Scientist: The target is a MarR family transcriptional regulator from Glycomyces.

Target sequence: MEQHTEERRALLEYVEQFAAILTASGMQRMSARVFTYILVDDAETYTAAEIAEGLSISLAAVSGAVRELLAGSLLAKGRRASTRADVYRLHDEDVWGSIMLDRSDFLDRYQQTALVGIDTLPAGPGRDRLVQTAAFMEFMKTEMSAMRTRWNERRRELSAAYEARRRDSDASR

Starting minibinder sequence: SSEQFFFFFFFAMNILENSSDDEEVERALSTLTKRAAKYSTSKDASARFAARLAARFIEHFEERRRRRRR

In silico complex, binder last:
Amino acid sequence: MEQHTEERRALLEYVEQFAAILTASGMQRMSARVFTYILVDDAETYTAAEIAEGLSISLAAVSGAVRELLAGSLLAKGRRASTRADVYRLHDEDVWGSIMLDRSDFLDRYQQTALVGIDTLPAGPGRDRLVQTAAFMEFMKTEMSAMRTRWNERRRELSAAYEARRRDSDASR
Amino acid sequence: SSEQFFFFFFFAMNILENSSDDEEVERALSTLTKRAAKYSTSKDASARFAARLAARFIEHFEERRRRRRR
């Protein structure tokens, strides 16, 4: 009984610590808290009520946070088969790879904008810089795709290594 | 650090592209603008690059928003 209460306290304390890092980067505090809770808690999906209970916050606070996290592509919305209630989950199991490395649409938009300028502006240093911009965006698209592939391979490798270390630590207790 | 700014920058970009809530968009835009200004004078070259990239994105986004209003 006391063990479960202390485990819950430790989880929520960790949520506050990690959420503070995200808030310092610019994320709204409640969104950072909700996201971190979902990241570290063991459930696969959550209703708004479950999030509110888990963090001891109002449904109104959850609603605002969830809306922002959906728009930012950190959460995805689904529906629980047994009820018609909306549920939320991480947008992608590869949280960091998806938000950091899956940026081809962004790079495409920059590249296309540069191509328009190359086609319309007079010859000169400005147009030359747009040529370099287009070339850089193409290079970055190739490199980010390769990096995402290597990350997916390394993610599995690192997970296996962490699991092995955890088994060794558990066995020596 | 510059890694934290990149995470926030991409999160904010998604909000700006996906949200239909004007207040949510304005908060994300305001915060992104402030962070880009902060990092534009950073000693870290990666942070200065990210700030320039964010500034260009902000400019294009605001231009698109003005055109939609017309």

Colleague: All structures and binding effects here are computed rather than measured, so they may be mistaken.

Scientist: What happens on changing the binder's phenylalanine 11 to methionine?

Colleague: Predicted binding is far weaker. In the binder's first helix, Phe11 rests against the target's Met27, Glu68, Leu69, Gly72 and Leu74. With methionine, the binder cannot be placed reliably. Both residues are hydrophobic, so this patch may need the broad, rigid face of a ring. The starting design remains the parent, the one we build on.

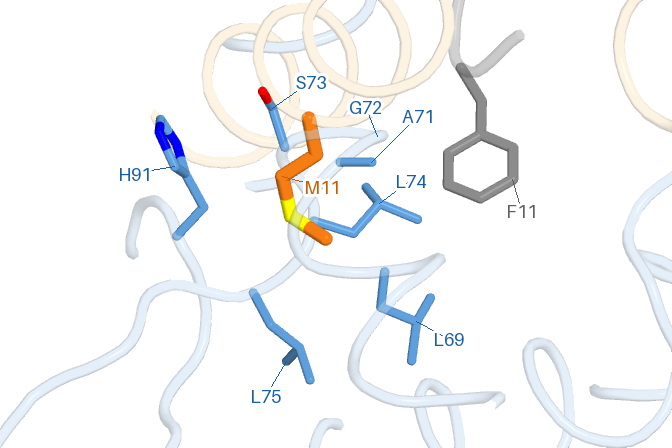
Phenylalanine 11 (gray) to methionine (orange) is overlaid on the parent's pose, with target residues including Leu69, Gly72 and Leu74 in blue. Dashes in these pictures mark polar contacts in a single prediction; the text goes by what most predictions agree on, which may be fewer bonds.

Scientist: How about phenylalanine 7 to leucine, with arginine 35 to lysine?

Colleague: That pair is expected to hurt, so the parent stays. Leu7 keeps the target's Trp96, Ile99 and Met100 but misses Leu22, Met27 and Leu74, which Phe7 reaches. In the second helix, Lys35 preserves arginine's hydrogen bond to the backbone of target Ala24. An underfilled pocket seems the likelier cause, though the substitutions are not separated.

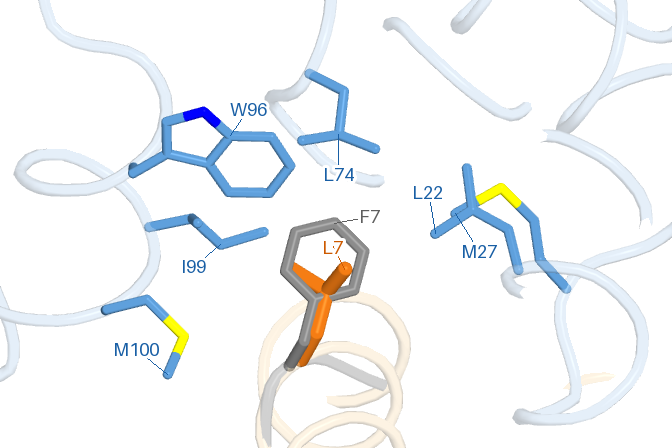
Phenylalanine 7 to leucine is shown among target Leu22, Met27, Leu74, Trp96, Ile99 and Met100.

Scientist: And isoleucine 15 to valine, with arginine 35 to leucine?

Colleague: Predicted affinity is much lower, and neither is kept. Ile15 sits against target Glu68 and Ala71, which the shorter valine only grazes. Leucine's side chain cannot donate a hydrogen bond, and position 35 loses its hold on target Ala24. Other contacts shift too, with binder Glu24 giving up its bond to the target's Glu68 backbone.

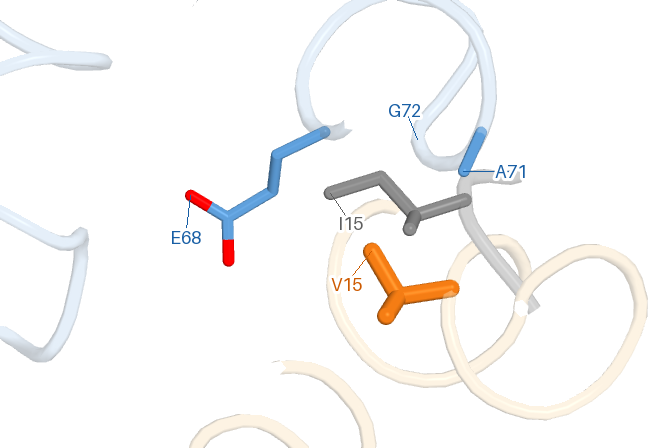
Isoleucine 15 to valine appears beside target Glu68, Ala71 and Gly72.

Scientist: What comes of phenylalanine 11 to tyrosine and methionine 13 to glutamine?

Colleague: The predicted effect is positive, and this candidate becomes the parent. Tyr11 retains the ring's contacts, reaches target Ile99 and hydrogen bonds to target Glu68. Gln13 lies against target Phe106 as methionine does, while its amide adds a hydrogen bond to target Arg103. Each adds a polar interaction without sacrificing packing, so either could be responsible.

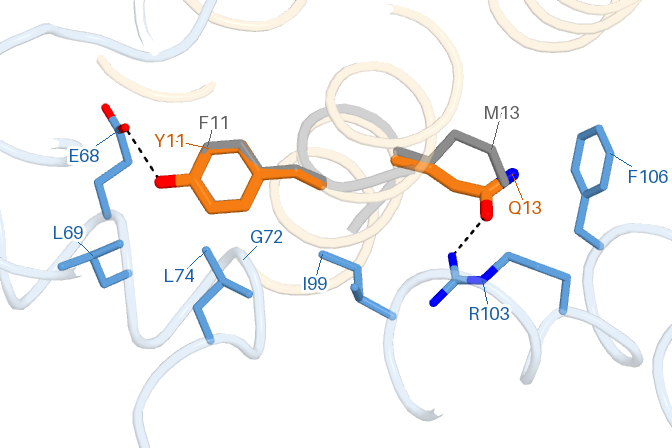
Phenylalanine 11 to tyrosine and methionine 13 to glutamine are drawn with target Glu68, Ile99, Arg103 and Phe106.

Scientist: From there, what about tyrosine 11 to leucine and isoleucine 15 to phenylalanine?

Colleague: They are expected to hurt badly, and both are dropped. No dependable binding arrangement emerges. Leucine removes the ring and hydroxyl that Tyr11 presents around target Glu68, while phenylalanine may be too bulky for Ile15's place beside target Ala71.

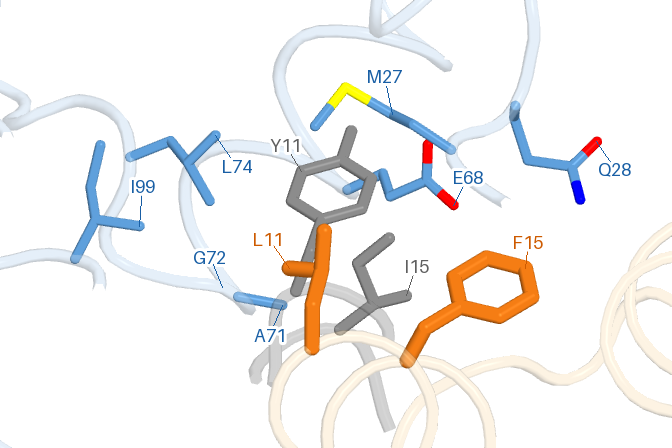
Tyrosine 11 to leucine and isoleucine 15 to phenylalanine appear near target Met27, Glu68, Ala71 and Leu74.

Scientist: What does phenylalanine 10 to tryptophan do alone?

Colleague: Predicted binding is weaker, so Phe10 stays. It leans on target Met100 and Arg103, whereas tryptophan turns to Ser73, Leu74 and Ile99. Binder Gln13 and Asn14 both lose their hydrogen bonds to target Arg103, suggesting that the larger ring disturbs the neighboring polar network.

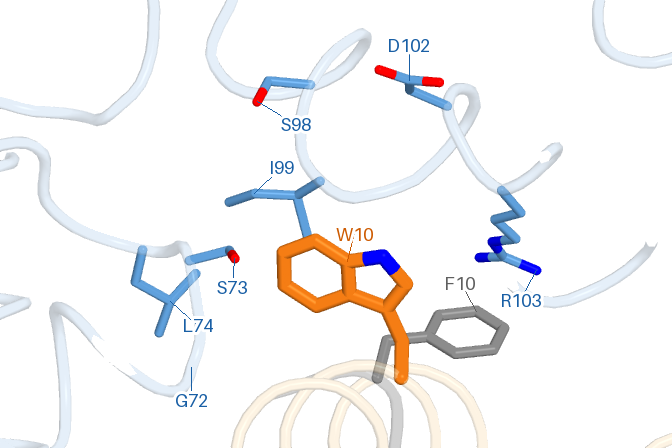
Phenylalanine 10 to tryptophan is shown with target Ser73, Leu74, Ile99 and Arg103.

Scientist: Suppose we change asparagine 14 to leucine and arginine 35 to tryptophan?

Colleague: The predicted effect is strongly negative, leaving the parent unchanged. Asn14 bridges the target's Gly72 backbone and Arg103 through hydrogen bonds, which leucine's side chain cannot make. Tryptophan replaces the slender arginine reaching target Ala24. Those losses are plausible causes, but the candidate's placement is too uncertain to read new contacts.

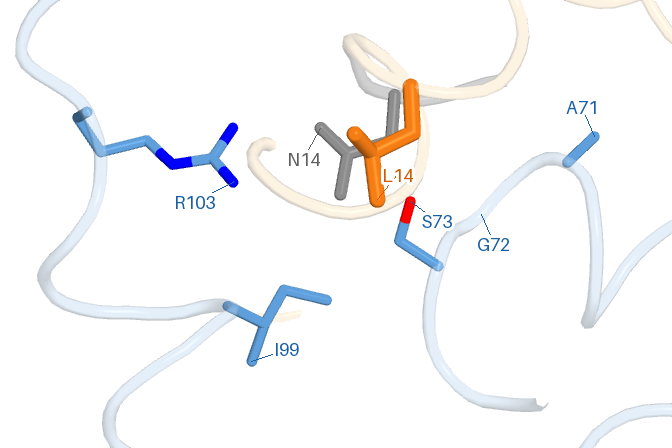
Asparagine 14 to leucine is superimposed on the parent's pose beside target Gly72, Ser73 and Arg103.

Scientist: How about tyrosine 11 to arginine, glutamine 13 to serine, glutamate 17 to isoleucine and arginine 56 to glutamate?

Colleague: Predicted affinity is far lower, and none carries forward. In the parent, Tyr11 covers a largely hydrophobic patch, Gln13 bonds to target Arg103, Glu17 forms a salt bridge with target Arg109, and Arg56, in the third helix, meets target Tyr110. Burying a charge at position 11 could be costly, but without a trustworthy complex the blame cannot be divided.

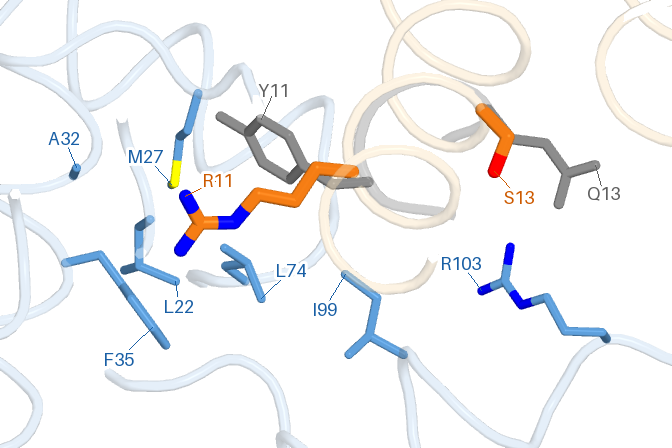
Tyrosine 11 to arginine and glutamine 13 to serine are overlaid on the parent's pose near target Met27, Leu74, Ile99 and Arg103.

Scientist: And phenylalanine 10 to tyrosine with glutamine 13 to leucine?

Colleague: This candidate has much weaker predicted binding and is set aside. Tyr10 touches target Ile99 and Arg103 but leaves Met100. Leu13 keeps target Phe106 but cannot hydrogen bond to Arg103, and binder Asn14 loses that bond too. New salt bridges from the second helix apparently fail to compensate.

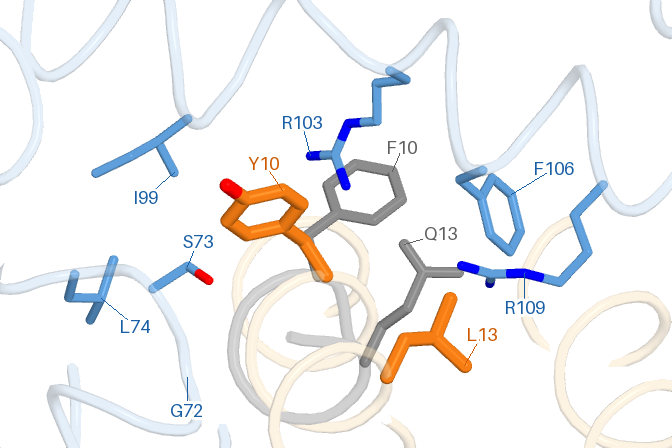
Phenylalanine 10 to tyrosine and glutamine 13 to leucine are drawn beside target Ile99, Arg103 and Phe106.

Scientist: What about glutamine 4 to serine, glutamine 13 to methionine, arginine 27 to valine and arginine 35 to phenylalanine?

Colleague: Together they are expected to hurt greatly, so the parent stands. Ser4 has only a faint version of glutamine's contact with target Ser25, although Val27 settles more firmly against target Gln28 than arginine does. Met13 loses the bond to target Arg103, and Phe35 the bond to target Ala24. The missing hydrogen bonds may account for the decline.

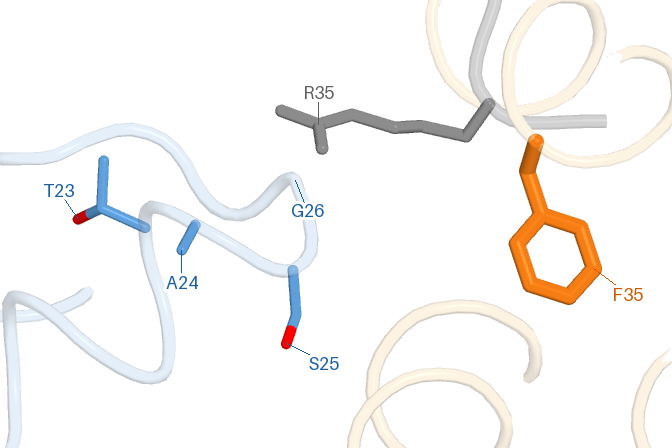
Arginine 35 to phenylalanine appears with target Thr23, Ala24, Ser25 and Gly26.

Scientist: How does phenylalanine 8 to tryptophan fare?

Colleague: Predicted affinity is much lower, and the substitution is discarded. Either ring lies along target Ser25, Gly26 and Met27, so the contacts do not explain the drop.

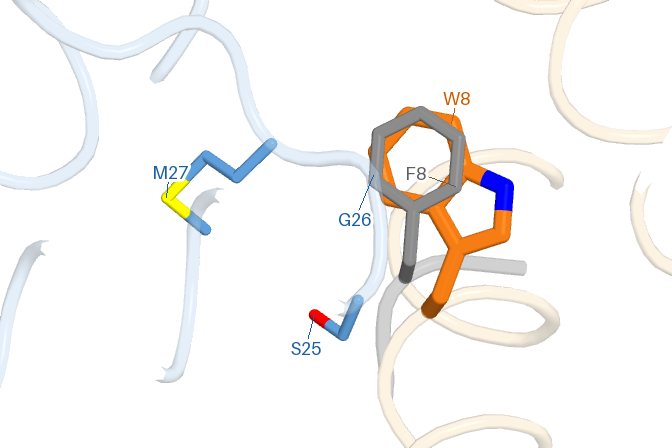
Phenylalanine 8 to tryptophan is shown against target Ser25, Gly26 and Met27.

Scientist: And phenylalanine 9 to leucine plus tyrosine 11 to glycine?

Colleague: The predicted effect is sharply negative, and we keep the parent. The binder finds no convincing position. Leucine replaces a ring that meets target Phe106, and glycine removes the side chain at 11 altogether while tending to loosen helices. That fits a need for a ring at 11, though Leu9 may contribute.

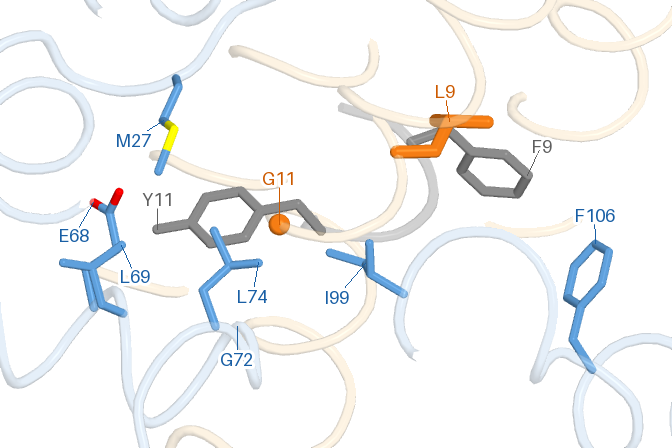
Tyrosine 11 to glycine and phenylalanine 9 to leucine are placed on the parent's pose near target Met27, Glu68, Leu74 and Phe106.

Scientist: What does glutamine 4 to methionine do?

Colleague: It is expected to help, giving a new parent. In the binder's opening loop, Gln4 rests on target Ser25, while methionine brushes Ile21, Leu22, Ser25 and Trp96. A nonpolar side chain may suit those mostly greasy surroundings. Still, the contacts are light and others disappear, including binder Phe7 against target Met27, so the explanation is tentative.

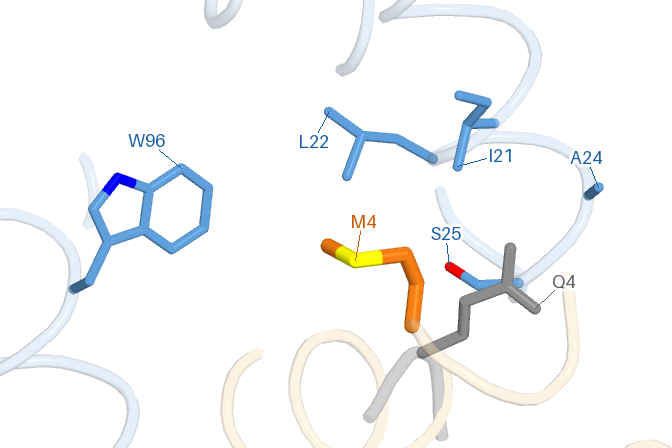
Glutamine 4 to methionine appears among target Ile21, Leu22, Ser25 and Trp96.

Scientist: How about isoleucine 15 to valine, now with histidine 60 to glutamate?

Colleague: Predicted binding is about the same, so neither is adopted. Val15 keeps target Ala71 but lets go of Glu68. In the third helix, Glu60 retains histidine's contact with target Tyr110 and adds Arg109. Unless these effects cancel, valine is tolerated, which points to losing binder Arg35 as the problem in the earlier Val15 candidate.

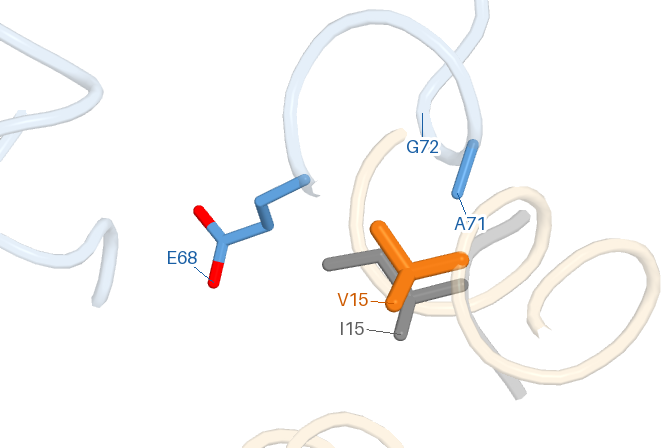
Isoleucine 15 to valine is drawn with target Glu68, Ala71 and Gly72.

Scientist: What about phenylalanine 8 to tyrosine, glutamate 24 to isoleucine, arginine 56 to phenylalanine and histidine 60 to glutamate?

Colleague: Predicted affinity is higher, and this candidate becomes the parent. Tyr8 keeps the contacts with target Ser25, Gly26 and Met27. Ile24 gives up a backbone hydrogen bond to target Glu68, but removes a like charge beside it and nestles against Arg67 and Glu68. Where Arg56 only skims target Tyr110, Phe56 engages Phe106, Arg109, Tyr110 and Thr113. Glu60 trades target Tyr110 for a salt bridge with Arg109. Better charge matching and packing probably contribute, but no substitution can claim the gain alone.

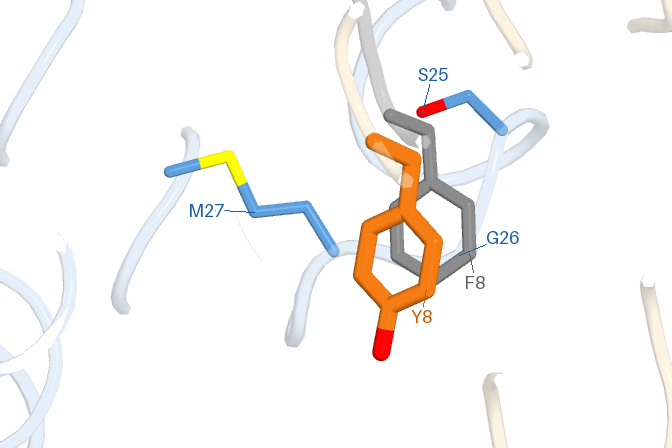
Phenylalanine 8 to tyrosine is shown beside target Ser25, Gly26 and Met27.

Scientist: And phenylalanine 7 to tyrosine, asparagine 18 to arginine, isoleucine 24 to valine and leucine 53 to proline?

Colleague: The predicted effect is negative, so the parent is retained. Tyr7 gains a hydrogen bond to the target's Val95 backbone but leaves Leu22 and Leu74. Arg18 keeps the bond to target Ser73 and loses the one to Ala71, while Val24 preserves isoleucine's partners. Pro53 loses target Tyr110 and may distort the binder's third helix. Several of these could share the cost.

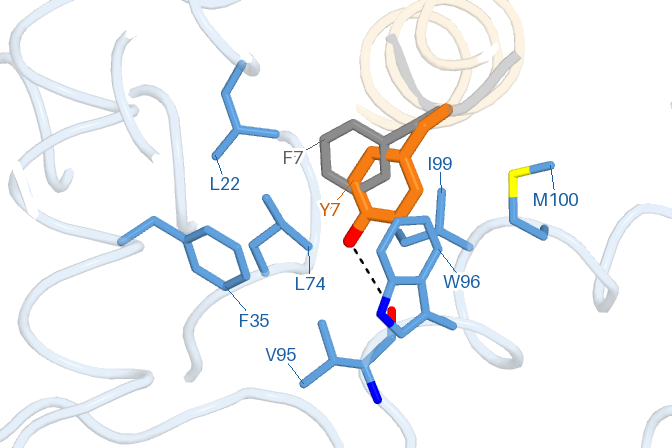
Phenylalanine 7 to tyrosine appears among target Leu22, Leu74, Val95, Trp96, Ile99 and Met100.

Scientist: Which design comes out best overall?

Colleague: The current parent, with far stronger predicted binding than the start and a confidently modelled interface. It carries Met4, Tyr8, Tyr11, Gln13, Ile24, Phe56 and Glu60.

Final sequence: SSEMFFFYFFYAQNILENSSDDEIVERALSTLTKRAAKYSTSKDASARFAARLAAFFIEEFEERRRRRRR

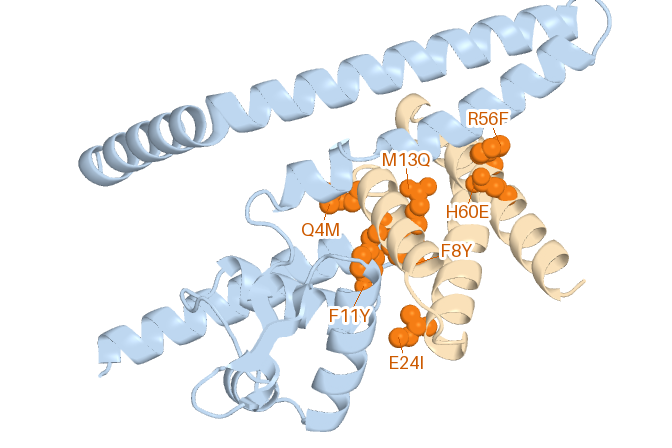
The final complex shows the target in pale blue and the binder in pale orange, with side chains that differ from the start as orange spheres.

Scientist: So what does this target want from a binder?

Colleague: The predictions favor a first helix with closely fitted aromatic rings: phenylalanine at 7 between target Leu22 and Trp96, phenylalanine at 10 by target Met100, and tyrosine or phenylalanine at 8 and 11 around target Met27. Just ahead of that helix, methionine is preferred to glutamine at 4.

They also favor hydrogen bonding around that core, with binder Gln13 and Asn14 reaching target Arg103, and binder Asn18 and Arg35 reaching the target's backbone. On evidence from combined substitutions, they favor a nonpolar residue at 24 beside target Glu68, a ring at 56 against target Tyr110, and an acid at 60 facing target Arg109.

The clearest things to avoid are tryptophan at 8 or 10 and loss of the ring at 11. Replacing Phe7, putting hydrophobic residues at 14 or 35, and placing proline at 53 also look unfavorable, though each appears only alongside other substitutions.